# Design review: an antibody Fv against a Streptomyces MarR family protein

Target, a MarR family protein from Streptomyces: MSTEQVGTLIHDTELLASCRVVGVHMLLCPQPQTAVQLSKDLGMDRLTVTNALKTLEPRGLVSKDQNGLWIGKPSEPAE

Starting Fv: VH: EVQLEESGPELVRPGTSVKISCKASGYTFTDYFIGWVKQRPGHGFEWIGDIYPGNDLITNNEKFRGKAILTADTSSSTAYMQLSSLTSEDSAVYFCARSDKEEVKMDYWGQGTSVTVSS VL: DIVLTQAAFSNPVTLGASASISCRSSKSLVDSKGDNQLYWYLQKPGQSPQLLIYQASNRASGAPDRFSGSGSGTDFTLRISRVEAEDVGVYYCAQVLEVPVTFGGGTKLEIK

The predicted pose of the binder on its target:
């Protein structure tokens, strides 16, 4: 896992802090999961989580699979 | 047929509590939110919050924190809202409604429970 | 909180005419995907609310095709073509962009 991708996201001041938190979570835990699970795990209301995912998707950081589950898209490790 | 059946009308005294039920049928109870909405004449609708019975995720309107407690019982497919420390301000019709997992799209509503708080 | 403003009464309409109901939001309701998170509900006398329009312009299942929604950002309109007696009730807009979900004050449709 690339700490540079996480660092870039954390410092992206064009994004709301909640969006950056959701983004980092999805980079670290990319397995398929629901927005409801994310809301529970992060202690964020469901509309904040849903809006964050919608913001992250066009940036290539998450995608939604055919079953409606959200998947994180971490880049290849730079080691 | 999706149906939400709420408990019957309540006439209660100030300072007491009441617990309203919303029994769901016709769909998988754990796959949707149940939201709660208050309606008073002259005050329109106020969203109280919702609960996801699948994992007990609760979202509150801050104005109702401490007033309304939301719970769900998956074995009976029933959501509950308990209102505490009742005052005349709590006299209203309370609706439950089903909403989608990601959008607040309240597509099916209960019939409403009238709560009257009087001395 | 996002405030939604509606006039309390529509202009009275005759049966079969068109009616329009306006909703104004204190904040843009466009989400990051470009969708307007504005919903329309009808409450007929003595009944529970029913969903008519979601995301500003999409007709809900079971809503008659004479109902249509339009608008973007902060200004939204519900249009009812060929008004029928059963359309009498109070029409509410609601925003679902952010918590808390909020409703407009409602607009009562009157038939003259």
């Amino acid at each position: 896992m690339s700490t540079e991708q996480v660092g870039t996201l954390i410092h992206d001041t064009e994004l709301l802090a909640s969006c950056r938190v959701v983004g980092v979570h999805m980079l670290l835990c990319p397995q398929p999961q629901t927005a409801v699970q994310l809301s529970k795990d992060l202690g964020m209301d469901r509309l904040t989580v849903t809006n964050a995912l919608k913001t992250l998707e066009p940036r290539g950081l998450v995608s939604k699979d055919q079953n409606g589950l959200w998947i994180g898209k971490p880049s290849e490790p730079a080691e | 047929e999706v149906q939400l059946e709420e408990s019957g009308p309540e006439l209660v005294r100030p300072g007491t509590s009441v617990k309203i039920s919303c029994k769901a049928s016709g769909y998988t109870f754990t796959d949707y939110f149940i939201g709660w909405v208050k309606q008073r004449p002259g005050h329109g609708f106020e969203w109280i919050g919702d609960i996801y019975p699948g994992n007990d995720l609760i979202t509150n309107n801050e104005k109702f924190r401490g007033k309304a407690i939301l719970t769900a019982d998956t074995s009976s497919s029933t959501a509950y809202m308990q209102l505490s420390s009742l005052t005349s301000e709590d006299s209203a019709v309370y609706f439950c409604a089903r909403s989608d997992k990601e959008e607040v799209k309240m597509d099916y509503w209960g019939q409403g429970t009238s709560v009257t708080v009087s001395s | 909180d996002i405030v939604l403003t509606q006039a309390a009464f529509s202009n009275p309409v005759t049966l079969g005419a068109s009616a329009s109901i306006s909703c104004r939001s204190s904040k843009s309701l466009v989400d990051s995907k470009g969708d307007n998170q504005l919903y329309w509900y009808l409450q007929k006398p003595g009944q529970s609310p029913q969903l008519l329009i979601y995301q500003a312009s999409n007709r809900a299942s079971g809503a008659p095709d004479r109902f249509s929604g339009s608008g973007s950002g902060t200004d939204f309109t519900l249009r009812i073509s060929r008004v029928e007696a059963e359309d009498v009730g109070v029409y509410y807009c609601a925003q679902v962009l952010e918590v808390p979900v909020t409703f407009g004050g409602g607009t009562k449709l009157e038939i003259k």

The site is mostly helical. Target Arg46 is its hub, held by a salt bridge from VH Asp50, hydrogen bonds from CDR-H3 and the ring of VH Phe33. On one side, CDR-H2 covers target Val36, Ser39 and Lys40. On the other, VH Glu103 and VL Asp31 pair with target Lys54.

All structures and outcomes here are computed predictions, untested by experiment. Binder residues are marked VH or VL, and numbering runs sequentially along each chain. Each step mutates the reference, meaning the best design so far.

## Step 1: VH Y52F/VL L97V

VH Tyr52 rests against target Val36, and VL Leu97 makes a backbone hydrogen bond to target Asn51. With both mutations, predicted binding is down, and the starting design remains the reference.

Both new residues keep those contacts, but VH Lys101 loses its hold on target Val36 and Arg46. That may explain the drop, though neither mutation can be singled out.

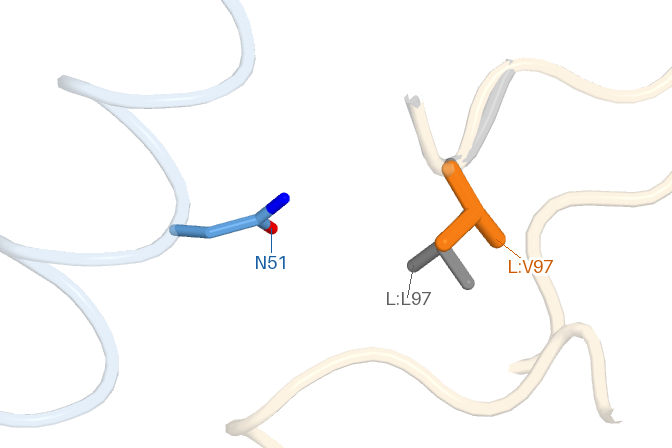
VL L97V beside target Asn51, with the old side chain gray, the new one orange and the target blue. The close-ups each come from a single predicted structure, whose polar contacts are dashed; some don't hold up in repeat predictions, and the text doesn't count them.

## Step 2: VH D56S

VH Asp56, in CDR-H2, only grazes target Lys40. The predicted affinity with serine roughly equals that of the reference, which stands.

Serine is just as peripheral, suggesting that the acid contributes little despite the nearby lysine.

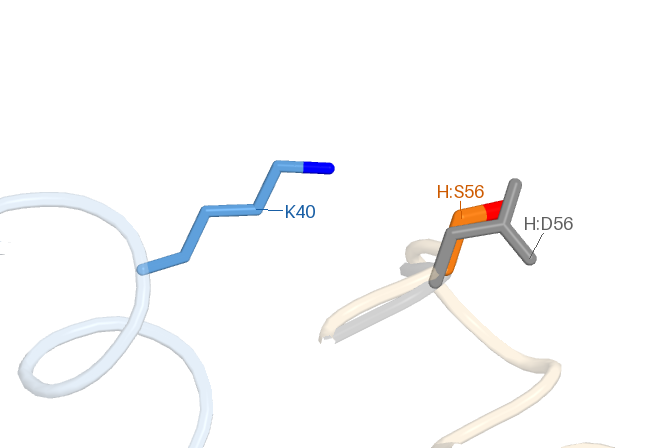
VH D56S beside target Lys40.

## Step 3: VH N55W

VH Asn55 lies against target Lys40 and makes a backbone hydrogen bond to it. The mutant is modelled as a comparable binder to the reference and is not kept.

Tryptophan preserves both contacts and also reaches target Val36 and Gln37. The wider footprint brings no evident benefit.

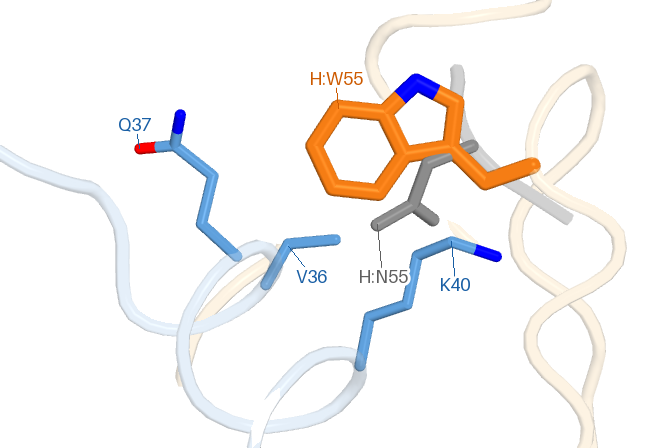
VH N55W with target Val36, Gln37 and Lys40.

## Step 4: VH L57F/VL S32G

VH Leu57 sits against target Val36 and Ser39, while VL Ser32 touches and hydrogen-bonds to target Thr55. The pair is expected to improve binding, and this design becomes the reference.

VH Phe57 spans target Ser39, Lys40 and Asp45. VL Gly32 gives up target Thr55 and takes over from VL Leu97 in bonding to target Asn51. CDR-H3 gains backbone hydrogen bonds to target Arg46 and Thr50. The broad ring or the flexible glycine may seat the loops better, but their effects are not separated.

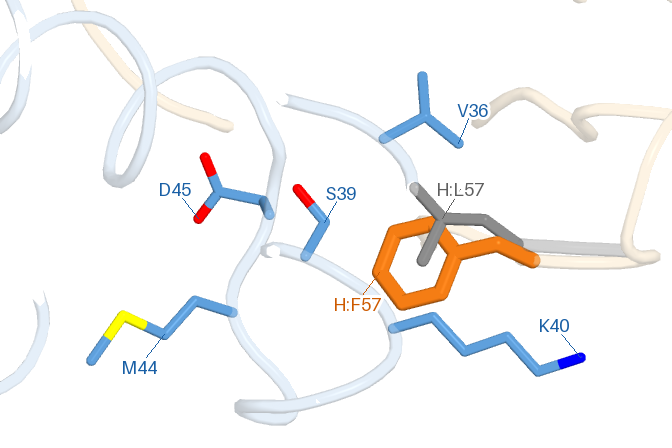
VH L57F with target Val36, Ser39, Lys40, Met44 and Asp45.

## Step 5: VH F33Y

VH Phe33, in CDR-H1, presses against target Val36 and Arg46. Tyrosine makes the Fv much less sticky toward the target in the prediction, so phenylalanine stays.

The ring keeps both contacts, but VH Lys101 loses its backbone bond to target Arg46. The added hydroxyl may be hard to accommodate here, although the contacts hardly explain so large a penalty.

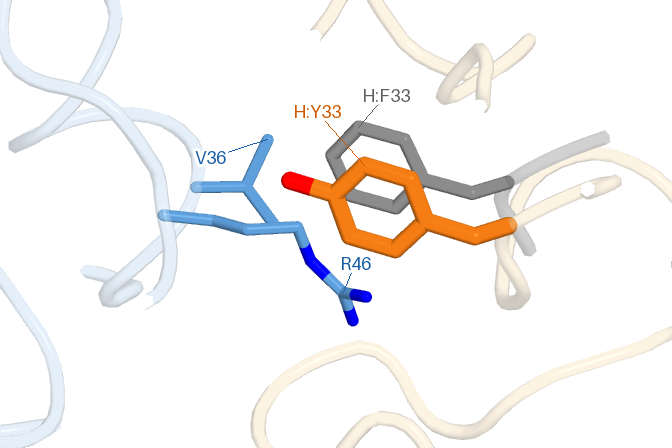
VH F33Y with target Val36 and Arg46.

## Step 6: VL V96Y

VL Val96, in CDR-L3, has only marginal contact with target Leu47. After the mutation, the target is predicted to be bound less well than by the reference, and valine is retained.

Tyrosine adds no contact, while VH loses contacts with target Ala35, Asp45 and Arg46. Its bulk probably disturbs the neighbouring loops.

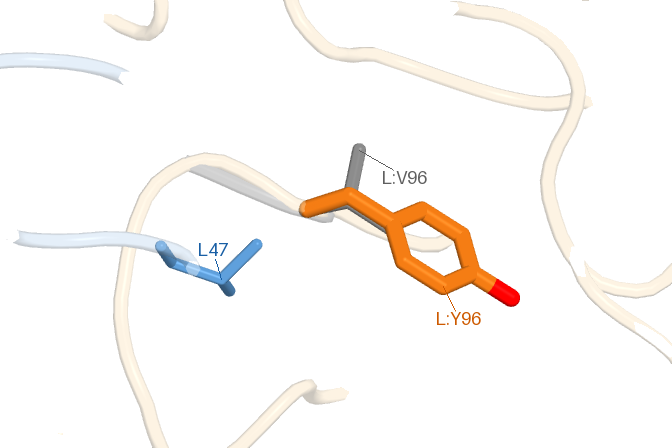
VL V96Y beside target Leu47.

## Step 7: VH F57Q/VL V101P

VH Phe57 covers target Ser39, Lys40 and Asp45, and VL Val101 brushes target Leu47. Computed binding is about flat, leaving the reference unchanged.

VH Gln57 hydrogen-bonds to target Ser39 and lies along Lys40, which VH Asn55 releases. VL Pro101 stays peripheral. A long polar side chain may be able to stand in for the ring, though proline could mask a cost.

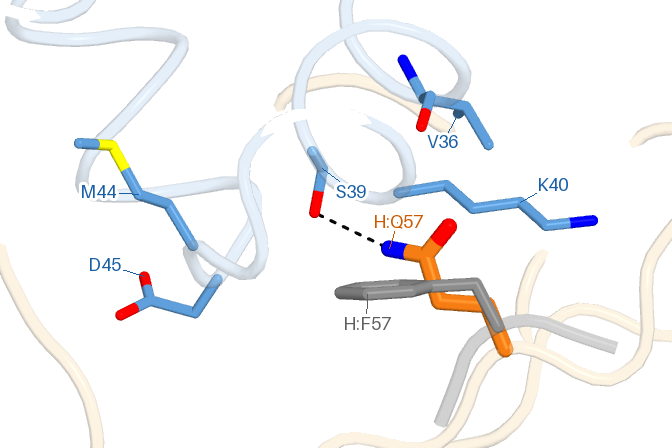
VH F57Q with target Val36, Ser39, Lys40, Met44 and Asp45.

## Step 8: VH F57S/T59V

VH Phe57 lies across target Ser39, Lys40 and Asp45, the last of which VH Thr59 just reaches. The mutant's predicted affinity trails far behind the reference, and both mutations are dropped.

No reliable bound arrangement emerges, so there are no contacts to interpret. Losing the ring's surface is a plausible cause, but valine may contribute.

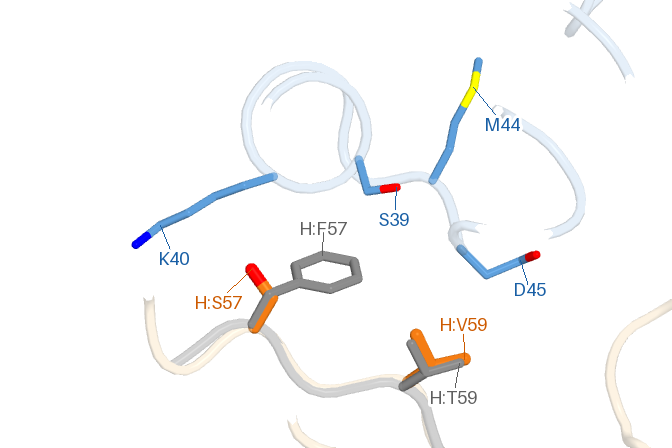
VH F57S/T59V laid onto the reference pose, with target Ser39, Lys40, Met44 and Asp45.

## Step 9: VH F33W

VH Phe33 contacts both target Val36 and Arg46. With tryptophan, the Fv is modelled as a weaker binder than the reference and is set aside.

Both contacts survive and VH Val104 now meets target Arg46, but VH Phe57 leaves target Asp45. The larger ring may force its neighbours to adjust.

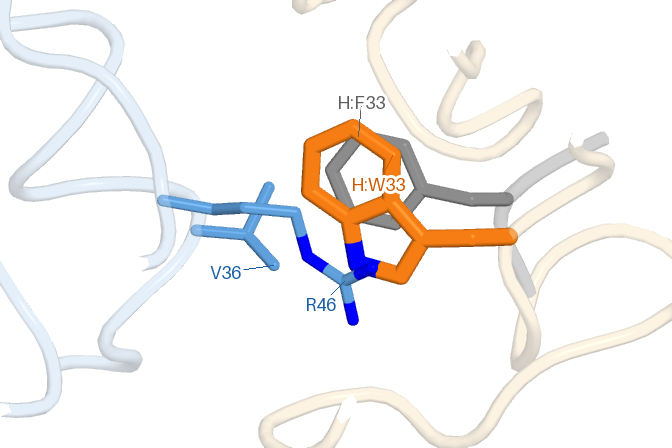
VH F33W with target Val36 and Arg46.

## Step 10: VH K101E

VH Lys101, in CDR-H3, leans on target Val36 and bonds through its backbone to target Arg46. The charge reversal is expected to improve binding and joins the reference.

Glutamate keeps the backbone bond and now rests against target Thr34. No new salt bridge forms, but an acid probably suits a site bearing Lys40, Arg46 and Lys64 better than another positive charge does.

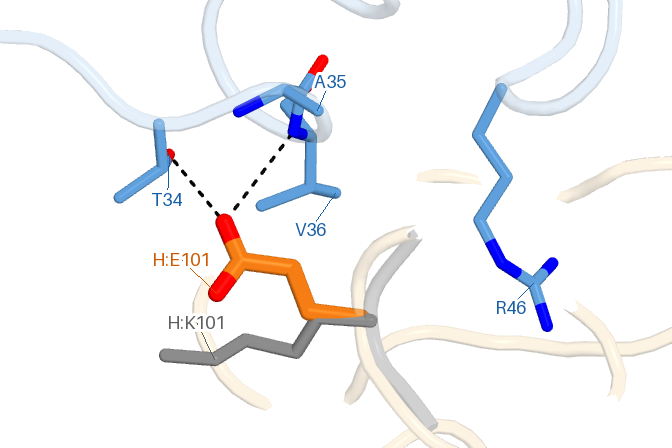
VH K101E with target Thr34, Ala35, Val36 and Arg46.

## Step 11: VL K33R/V99I

VL Lys33 lies along target Lys54 and forms a salt bridge with target Glu57. VL Val99 touches target Asp45 and Leu47. In the prediction, the pair leaves the Fv about as sticky as the reference, and neither is adopted.

Those contacts persist. VL Asp35 gains a salt bridge to target Lys54, but VL Arg33 brings positive charge close to that same lysine, and VH Phe57 loses target Asp45. These effects may cancel.

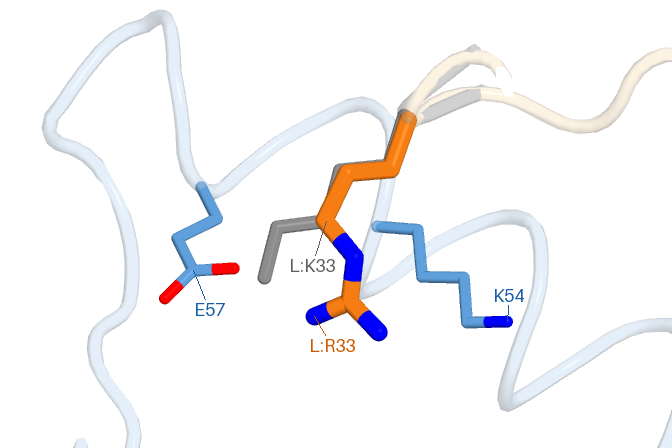
VL K33R with target Lys54 and Glu57.

## Step 12: VH F57I

In the current reference, VH Phe57 touches target Val36 as well as Ser39, Lys40 and Asp45. With isoleucine, the target is predicted to be bound far less well, so the ring stays.

Isoleucine keeps all but target Asp45, and the bond to target Asn51 shifts from VL Gly32 back to VL Leu97. Step 11 loses the same Asp45 contact without evident cost, so the contacts do not fully explain this. A shorter, β-branched side chain may fit poorly.

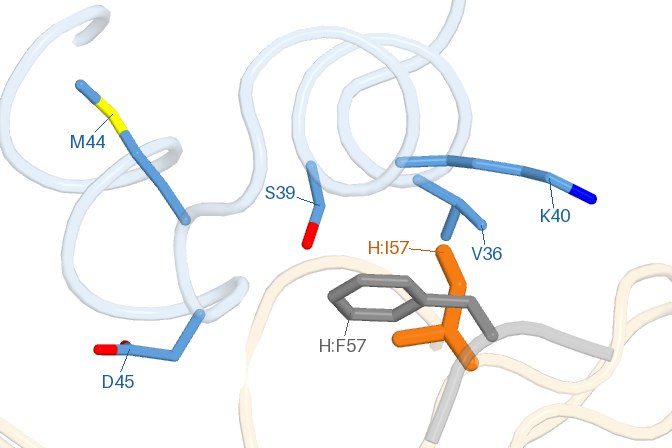
VH F57I with target Val36, Ser39, Lys40, Met44 and Asp45.

## Step 13: VH F33L

Leucine replaces the VH ring that sits against target Val36 and Arg46. Predicted binding is down from the reference, which is retained.

Leucine still meets target Arg46 but misses Val36, and other VH contacts with target Ala35 and Asp45 lapse. Taken with tyrosine and tryptophan, this suggests a space closely matched to phenylalanine.

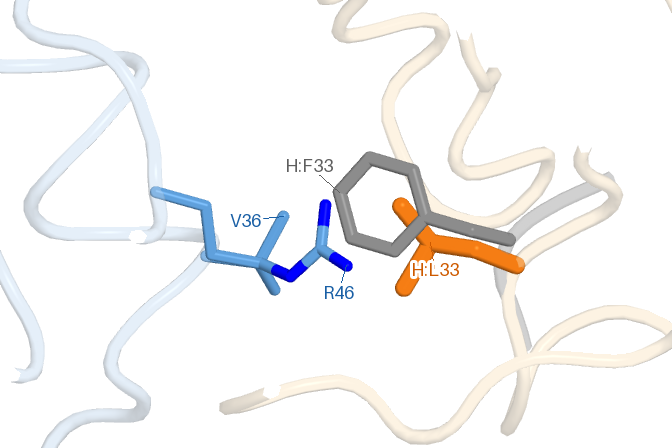
VH F33L with target Val36 and Arg46.

## Step 14: VL D35E

VL Asp35, in CDR-L1, sits at the fringe of target Lys54. Computed affinity with glutamate about matches the reference, so aspartate stays.

The longer acid finds no lasting partner on the target, consistent with a minor role for this position.

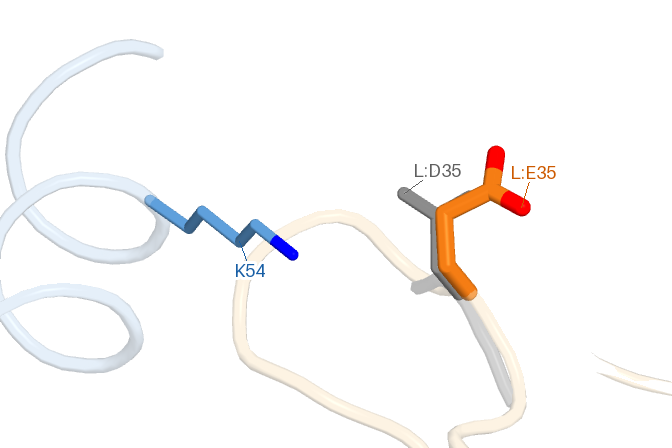
VL D35E beside target Lys54.

## Step 15: VH E101W

VH Glu101 touches target Thr34 and makes a backbone bond to target Arg46. The tryptophan mutant is predicted to be a weaker binder than the reference and is not carried forward.

The backbone bond remains, but the Thr34 contact goes, as do other VH contacts with target Ala35 and Asp45. Lost charge and added bulk could both matter.

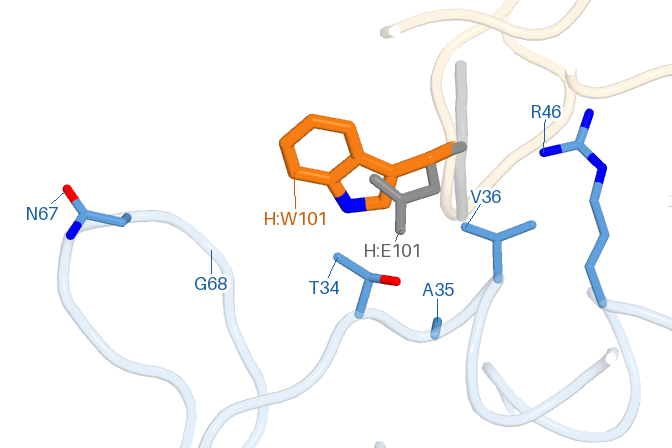
VH E101W with target Thr34, Ala35, Val36, Arg46, Asn67 and Gly68.

## Step 16: VH E103K

VH Glu103 forms a salt bridge with target Lys54 and a backbone bond to target Arg46. Lysine is expected to weaken binding, and the reference stands.

The backbone bond survives while the salt bridge disappears. Replacing an attractive pair with like charges is the likely cause.

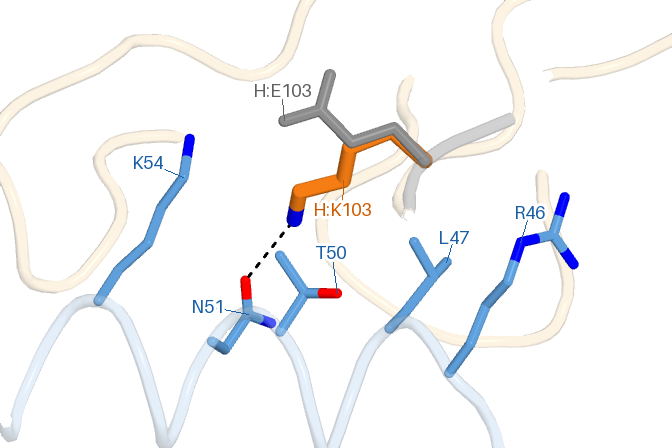
VH E103K with target Arg46, Leu47, Thr50, Asn51 and Lys54.

## The resulting design: VH L57F/K101E with VL S32G

The best design is the reference from step 10. It is predicted to bind far better than the starting Fv, and its interface is modelled with confidence.

Its sequence: VH: EVQLEESGPELVRPGTSVKISCKASGYTFTDYFIGWVKQRPGHGFEWIGDIYPGNDFITNNEKFRGKAILTADTSSSTAYMQLSSLTSEDSAVYFCARSDEEEVKMDYWGQGTSVTVSS VL: DIVLTQAAFSNPVTLGASASISCRSSKSLVDGKGDNQLYWYLQKPGQSPQLLIYQASNRASGAPDRFSGSGSGTDFTLRISRVEAEDVGVYYCAQVLEVPVTFGGGTKLEIK

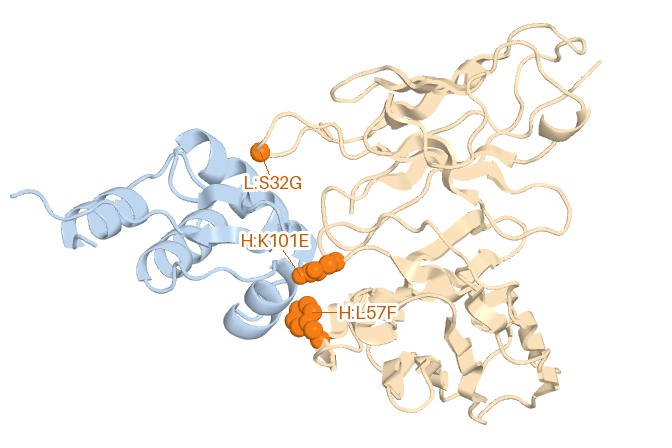
The whole complex, with the target pale blue, the binder pale orange and side chains that differ from the start as orange spheres.

## What this target wants from a binder

The predictions favor a close fit around target Arg46 and Val36. At VH 33, phenylalanine outperforms leucine, tryptophan and especially tyrosine. VH Asp50, Ser99 and the CDR-H3 backbone hold the arginine, and VH Val104 and VL Val99 cover target Leu47, though these roles rest on modelled contacts alone.

Over target Ser39 and Lys40, the predictions favor VH Phe57, introduced together with VL Gly32. Glutamine at VH 57 appears tolerable alongside VL Pro101, whereas isoleucine, or serine combined with VH Val59, is very costly.

They also favor an acidic CDR-H3: VH Glu101 beside target Thr34, VH Glu103 paired with target Lys54, and the unvaried VH Glu102 paired with target Lys64. They argue against lysine at VH 101 or 103, tryptophan at VH 101 and tyrosine at VL 96. The substitutions tried at VH 55, VH 56 and VL 35 offer no predicted gain.